Notebook: an antibody Fv against a HicB-like antitoxin

The target is a HicB-like antitoxin domain protein from the Patescibacteria group. Antitoxins of this family typically neutralize a partner toxin, HicA. The chain may be one domain of a longer protein.

Target sequence: MVKQLILTTKIWKEGRWFVAYSPEFEVASQGKTKEEAEKNLKIAINLFLETAKKKGTLLQILKESGFIKEKNDWLMPSIIIFPFEVKV

The site combines strand residues (Lys10 to Tyr21 and Glu26 to Gln30), the loop at Pro23 to Phe25, and helical residues from Ile43 to Lys55 and Gln60 to Ser65. It offers a greasy patch around Ala44, Leu47 and Phe48, acidic groups at Glu14, Glu26 and Glu64, and a basic one at Lys55.

The binder is an antibody Fv, numbered sequentially along each chain.

Starting design: VH: DVQLQQSGAELVRPGASVKLSCKASGYTFTSPKMHWVKQTPVHGLEWIGAINLDSGNSAYSQKFKGKATKTADKSSSTAYMELRSLTSEDSAVYYCTIYAVSYFGLGYWGQGTLVTVSS VL: DIVMTQSPKSMSMSVGERVTLSCKASENVLNIVSWYQQKPEQSPKLLIYGASNRATGVPDRFTGSGSATDFTLTLSSVQAEDLADYYCGQVLSYPRTFGAGTKLELK

Co-folded model of the target and the binder:
Amino acid sequence: MVKQLILTTKIWKEGRWFVAYSPEFEVASQGKTKEEAEKNLKIAINLFLETAKKKGTLLQILKESGFIKEKNDWLMPSIIIFPFEVKV
Amino acid sequence: DVQLQQSGAELVRPGASVKLSCKASGYTFTSPKMHWVKQTPVHGLEWIGAINLDSGNSAYSQKFKGKATKTADKSSSTAYMELRSLTSEDSAVYYCTIYAVSYFGLGYWGQGTLVTVSS
Amino acid sequence: DIVMTQSPKSMSMSVGERVTLSCKASENVLNIVSWYQQKPEQSPKLLIYGASNRATGVPDRFTGSGSATDFTLTLSSVQAEDLADYYCGQVLSYPRTFGAGTKLELK
């Protein structure tokens, strides 16, 4: 049973829109504000996960997305964030 | 700029296996999954599944479980798909494709590999 | 699986005519729908993403609209180079699914 998932979210602006993206599931959304984009992403992720649960594919998708099962929890994939200097 | 280079056309006999490849370049680290899509005139575009290039774990469409096996070589950014026990129903063009974050969907496509199964 | 139903199956048009293609999802897919153009011997090319956004380089005669379950692709004035098959696809859930396509032909 999956109680809680910790996901990464990348949010940035493209033109007039903010884009929110979950790399673990390859789900994205947009909004006029950062907050709206995040809210829309949560709606999309919930629908994605509910569909996977109803189809019995949730565990397969979690493994494919890099989650690791530890006892009764699923641990997110390892994420490394590091500064990268580039001359523009 | 992401580019996907697929292996060449295959002409094979029924019952054989074939292993297709797709090499990604210009792709760095935001989405390490390779998707595979089958195209026939009768069924159109059908998603076969995806493989996480980092973990090697796969998700499959129910229709293709047992038919297709996906593997990956992370060091070369190459994904493979093996089709086994080939029949005429497996004759198709097979695409690899990658999620394009800026396009909220499958935005980068390989050139396709034609597989022809004939006796 | 989420079924994407496209109509019409094919359409014959004259240059300059307005064309509307339909794509209906069997379940709510939010706005997470793409439209693809595919010419003979070519890979699918992304035209529209997020239901209504044009991909880079796509002419503004292509307009996507819709949400939830009902989606349309409109060409305001068809050109000769627009002859192709057009597919919609949802990228919200697994399996990713596509419509059967609409073939656009000139008279």

At the start, VH Tyr99 and Val101 cover the target's Tyr21, while VL Leu30 and Leu92 pack on Ala44 and Leu47. Structures and binding effects alike are computed, the effects by scoring modelled interfaces; nothing here is measured, and real binding is unknown.

1. Applied to the working design, leucine in place of VH Asn57 together with arginine in place of VL Tyr94 is predicted to favor binding. Asn57 hydrogen-bonds to the backbone of the target's Lys63; Leu57 makes only loose contact there. Tyr94 packs on the target's Ile61, whereas Arg94 reaches both Phe48 and Ile61 and forms a salt bridge with Glu64. That opposite-charge pairing may help, although VH Lys33 loses its own bridge to Glu64. The two mutations are not separated. Both carry forward.

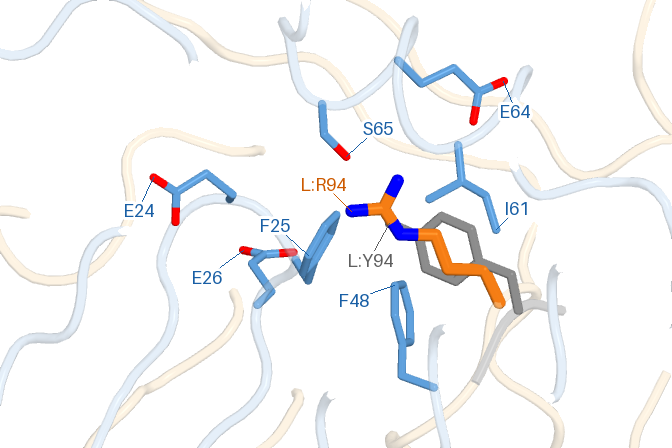
Close-up of arginine in place of VL Tyr94, with the old side chain gray, the new one orange, and target residues including Phe48, Ile61 and Glu64 blue. The close-ups each come from a single predicted structure, whose polar contacts are dashed; the description keeps to bonds found in a majority of the models.

2. If tyrosine in place of VL Leu92 goes ahead, the working design is predicted to be the better binder of the target by a wide margin. Leu92 sits in CDR-L3 and packs on the target's Ala44 and Leu47. The modelled Tyr92 finds no settled position against the target. A larger side chain with a polar hydroxyl probably suits this greasy patch poorly. Leu92 stays.

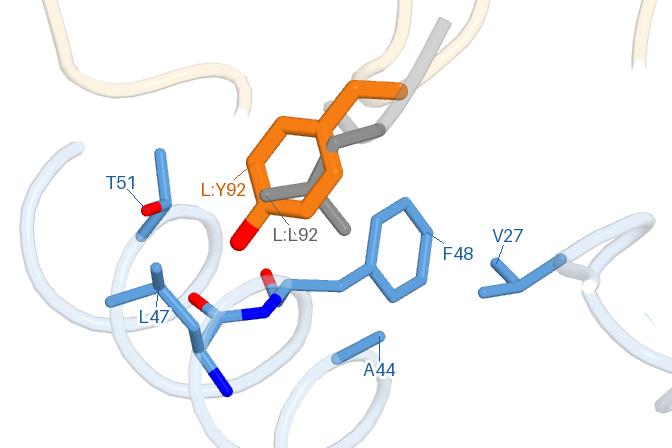
Close-up of tyrosine in place of VL Leu92, near the target's Ala44, Leu47 and Phe48.

3. When phenylalanine in place of VL Leu92, asparagine in place of VL Ser93 and tyrosine in place of VL Arg94 are modelled together, the complex with the target is predicted to be strongly destabilized. Phe92 gains the target's Phe48 but loses Ala44. Asn93 adds a hydrogen bond to the backbone of Phe48. Tyr94 bonds to the backbone of Phe25 but gives up the salt bridge with Glu64, a loss of charge pairing that may contribute. The round cannot say which mutation does the harm, and none is kept.

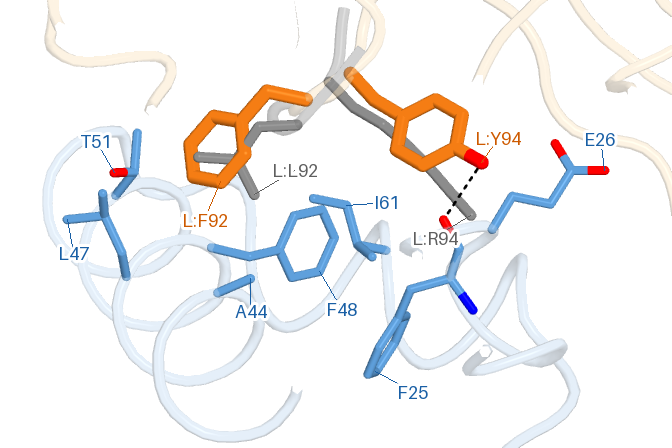
Close-up of tyrosine in place of VL Arg94 and phenylalanine in place of VL Leu92, near the target's Phe25, Leu47 and Phe48.

4. Carrying asparagine in place of VL Arg94, the complex with the target is predicted to be less stable than the working design. This mutation stands alone, so the loss belongs to position 94. Arg94 packs on the target's Phe48 and Ile61 and pairs with Glu64; Asn94 keeps only the hydrogen bond from its own backbone to Lys55. Asparagine is probably too short, and lacks the charge, to replace what arginine does. Arg94 stays.

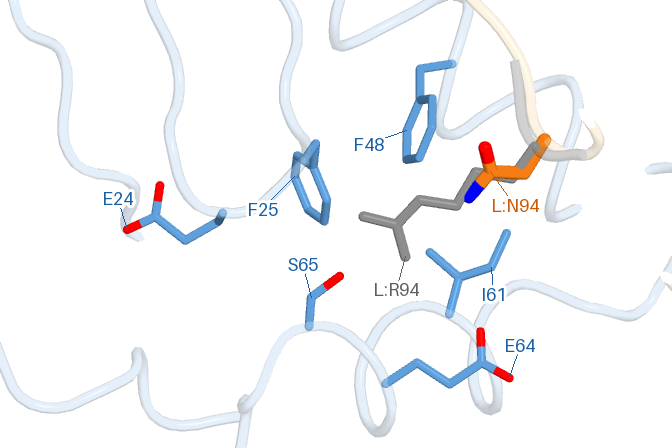
Close-up of asparagine in place of VL Arg94, near the target's Phe48, Ile61 and Glu64.

5. Mutant: leucine in place of VL Ile32; predicted classification: affinity-enhancing. Ile32, in CDR-L1, lies loosely against the target's Ala28 and Ala44, and Leu32 adds only a light touch on Val27. The other gains are in VH: Lys33 bonds to the backbone of Pro23, and the backbone of Tyr60 bonds to Gln60 and Glu64. Nothing at position 32 itself clearly explains the improvement. Leu32 carries forward.

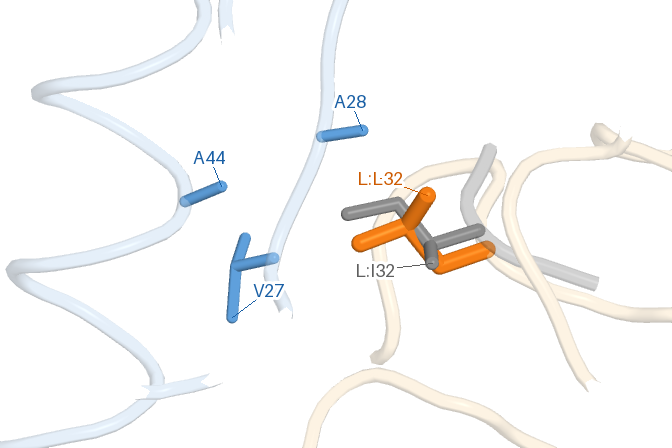
Close-up of leucine in place of VL Ile32, near the target's Val27, Ala28 and Ala44.

6. Predicted binding strength for the variant with proline in place of VH Val101 seems higher than for the working design. Position 101 is in CDR-H3, and both residues pack on the target's Trp12 and Tyr21. Proline keeps the nonpolar contact with these two aromatic residues, but the listed contacts are unchanged and so do not account for the gain. Pro101 carries forward.

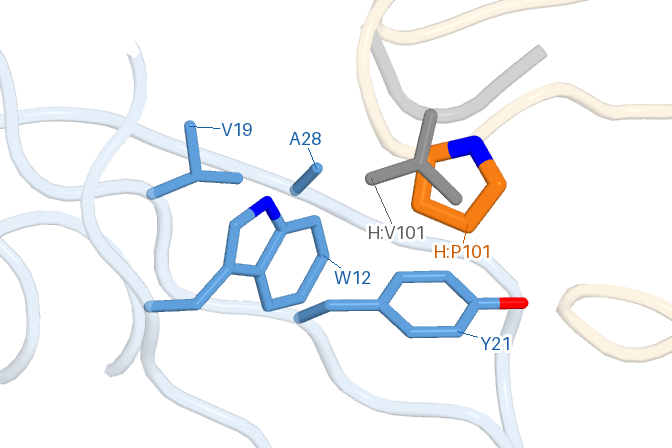
Close-up of proline in place of VH Val101, near the target's Trp12 and Tyr21.

7. Applied to the working design, lysine in place of VL Asn28 together with arginine in place of VL Ser93 is predicted to disfavor binding strongly. Asn28 packs on the target's Leu47, a contact Lys28 does not hold. Arg93 gains packing and a hydrogen bond at Thr51, yet neighboring Arg94 loses its bonds to the backbone of Glu24 and to Lys55. Extra positive charge near the target's Lys55 may be unwelcome. The two mutations are not separated, and neither is kept.

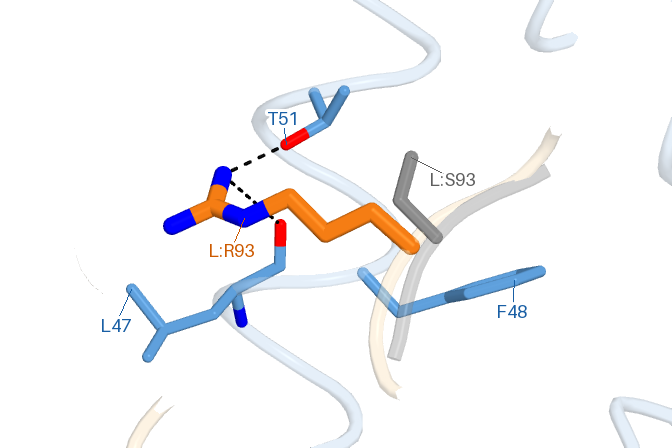
Close-up of arginine in place of VL Ser93, near the target's Leu47, Phe48 and Thr51.

8. If tryptophan in place of VL Leu30 goes ahead, the working design is predicted to be the better binder of the target. Leu30 packs on the target's Ile43, Ala44 and Leu47. Trp30 keeps all three and adds Ser29 and Asn40, so the contacts alone do not explain the loss. The much larger ring system may simply be too bulky here. Leu30 stays.

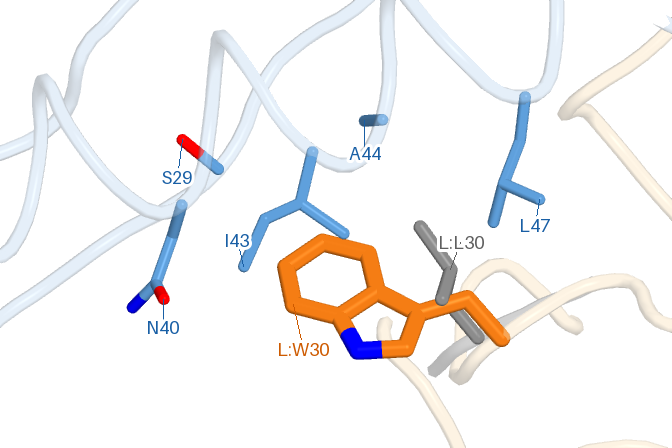
Close-up of tryptophan in place of VL Leu30, near the target's Ser29, Asn40, Ile43, Ala44 and Leu47.

9. When arginine in place of VH Tyr99 and lysine in place of VL Arg94 are modelled together, the complex with the target is predicted to be strongly destabilized. Tyr99 packs on the target's Tyr21 and Glu26 and bonds to the backbone of Glu26 and Ala28. Neither Arg99 nor Lys94 settles into a reliable position. Losing the aromatic ring at 99 may matter, but the pair leaves the blame shared. Both mutations are dropped.

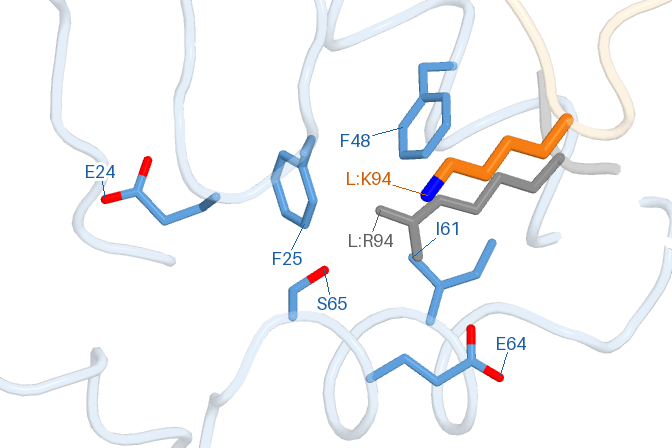
Close-up of lysine in place of VL Arg94, near the target's Glu24, Phe48, Ile61 and Glu64.

10. Carrying lysine in place of VH Ser102 and tyrosine in place of VL Arg94, the complex with the target is predicted to be about as stable as the working design. Ser102 hydrogen-bonds to the target's Glu14; Lys102 packs on it instead. Tyr94 loses Ile61 but bonds to Glu26 and to the backbone of Phe25. Lysine's charge suits acidic Glu14 and may offset losses elsewhere, though the pair cannot show this. The working design is unchanged.

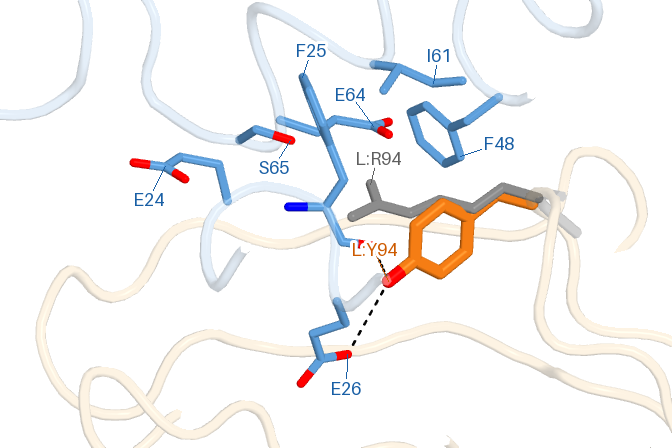
Close-up of tyrosine in place of VL Arg94, near the target's Phe25, Glu26 and Phe48.

11. Mutant: leucine in place of VH Tyr99, valine in place of VH Pro101 and leucine in place of VL Val91; predicted classification: strongly affinity-reducing. Leu99 still packs on the target's Tyr21 and Glu26 but loses the hydrogen bonds to the backbone of Glu26 and Ala28. Val101 repeats proline's contacts, and position 91 only grazes Glu26 either way. The missing aromatic ring at 99 may contribute, but the three mutations are not separated. None is kept.

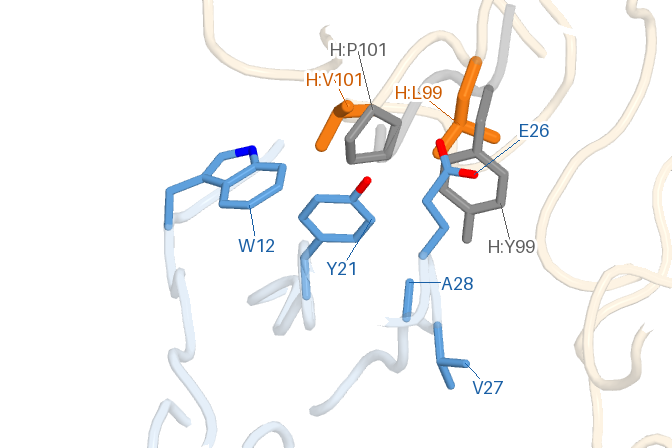
Close-up of leucine in place of VH Tyr99 and valine in place of VH Pro101, near the target's Trp12, Tyr21 and Glu26.

12. Predicted binding strength for the variant with phenylalanine in place of VH Tyr99 and glycine in place of VL Ser93 seems level with the working design. Phe99 keeps the packing on the target's Tyr21 and Glu26 but, lacking a hydroxyl, loses the bonds to the backbone of Glu26 and Ala28. Gly93 loses a light touch on Thr51. Keeping the aromatic ring may be what preserves binding, unless one mutation masks the other. The working design is unchanged.

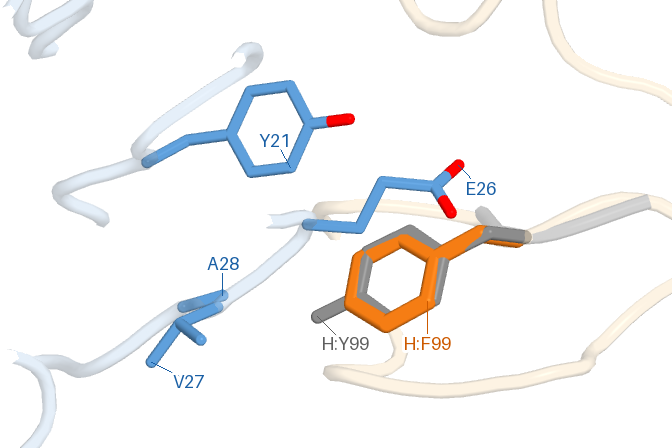
Close-up of phenylalanine in place of VH Tyr99, near the target's Tyr21, Glu26 and Ala28.

13. Applied to the working design, threonine in place of VH Ser58 is predicted to be binding-neutral. Both residues, in CDR-H2, only graze the target's Glu64. Neighboring VH Leu57 gains packing on Glu64 and Ser65, with no visible benefit. Threonine is a small, polar relative of serine, so a modest effect is unsurprising. Ser58 stays for now.

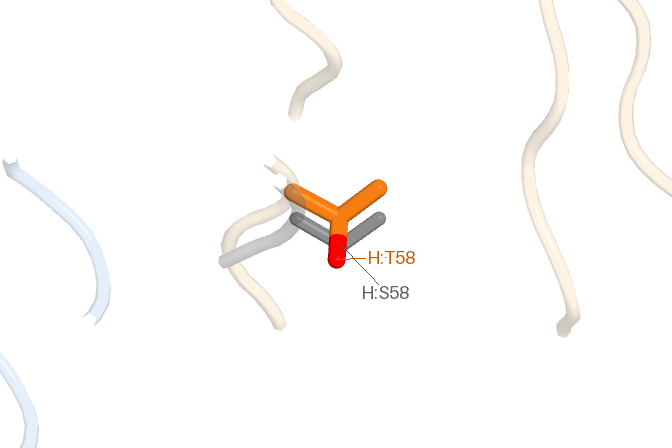
Close-up of threonine in place of VH Ser58, with no target residue close enough to be drawn.

14. If threonine in place of VH Ser58, methionine in place of VH Phe104 and aspartate in place of VL Ser93 go ahead together, the working design is predicted to be outperformed as a binder of the target. Thr58 was neutral alone, so the gain probably lies with the other two, singly or jointly. Met104 keeps Phe104's packing on the target's Ala28, Ser29 and Gln30 but leaves Val19. Asp93 forms a salt bridge with Lys55, a favorable pairing of opposite charges that may help. All three carry forward.

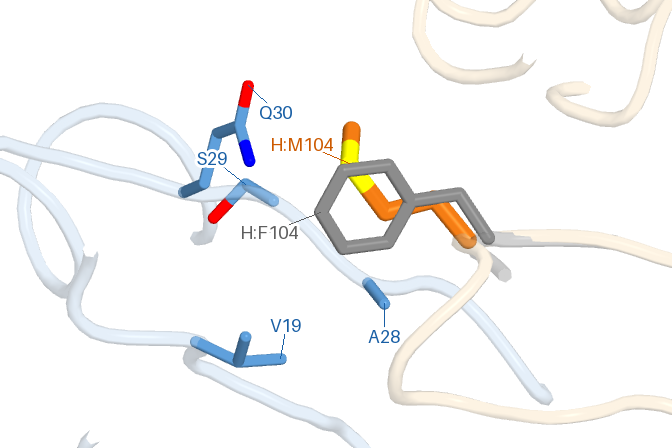
Close-up of methionine in place of VH Phe104, near the target's Val19, Ala28, Ser29 and Gln30.

15. When arginine in place of VL Asp93 is modelled, the complex with the target is predicted to be destabilized. Arg93 packs on the target's Leu47 and Thr51 and hydrogen-bonds to Thr51, but the salt bridge with Lys55 is gone. Swapping an attractive charge for a like one beside Lys55 probably outweighs the new contacts. Asp93 stays.

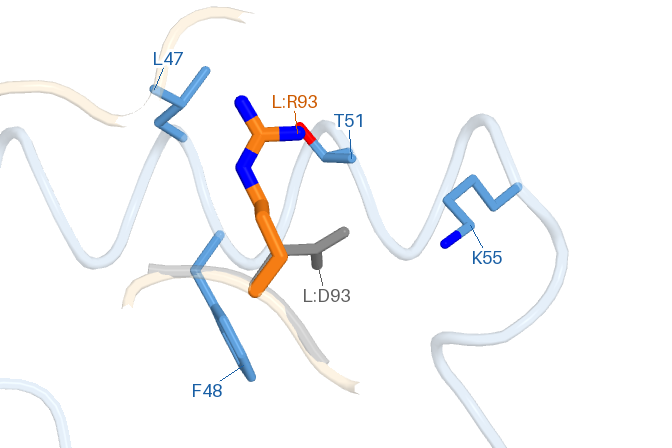
Close-up of arginine in place of VL Asp93, near the target's Leu47, Thr51 and Lys55.

The best design overall is the one from round 14, predicted to bind far better than the start. It carries Leu57, Thr58, Pro101 and Met104 in VH, and Leu32, Asp93 and Arg94 in VL.

Final design: VH: DVQLQQSGAELVRPGASVKLSCKASGYTFTSPKMHWVKQTPVHGLEWIGAINLDSGLTAYSQKFKGKATKTADKSSSTAYMELRSLTSEDSAVYYCTIYAPSYMGLGYWGQGTLVTVSS VL: DIVMTQSPKSMSMSVGERVTLSCKASENVLNLVSWYQQKPEQSPKLLIYGASNRATGVPDRFTGSGSATDFTLTLSSVQAEDLADYYCGQVLDRPRTFGAGTKLELK

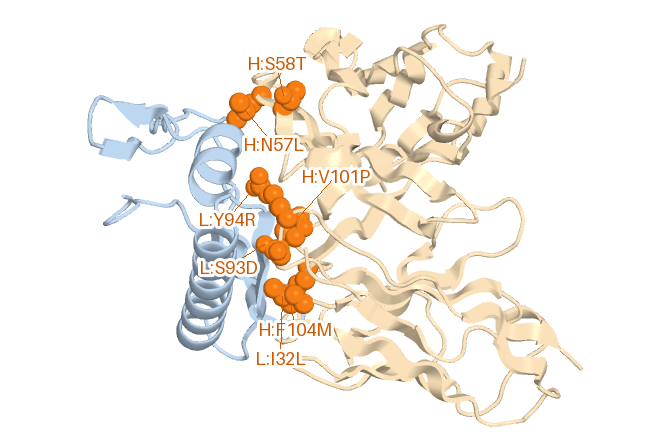
The whole final complex, target pale blue and binder pale orange, with the side chains that differ from the start as orange spheres.

What this target wants from a binder

The predictions favor a snug, nonpolar VL surface over the target's helix. Leucine at VL 30 and 92 suits Ala44 and Leu47; tryptophan at 30 is worse, and tyrosine at 92 much worse. Beside that patch, charge matters. VL 93 favors aspartate over arginine near Lys55. Arginine at VL 94 can pack on Phe48 and Ile61 while pairing with Glu64; asparagine is worse, and tyrosine holds level only alongside Lys102 in VH.

In VH, position 99 appears to want an aromatic side chain against Tyr21 and Glu26, since phenylalanine is tolerated while the arginine and leucine variants fall far behind, each with other mutations present. Proline at 101 is favored over valine against Trp12 and Tyr21, for reasons the contacts do not show. Methionine at 104 and leucine at 57 belong to improved combinations, so their own shares remain open. Position 58 accepts serine or threonine.

The predictions advise against adding positive charge near Lys55, oversized side chains on the Ala44 and Leu47 patch, and judging a mutation by contact alone: Trp30 and Arg93 both gain contacts and still lose ground.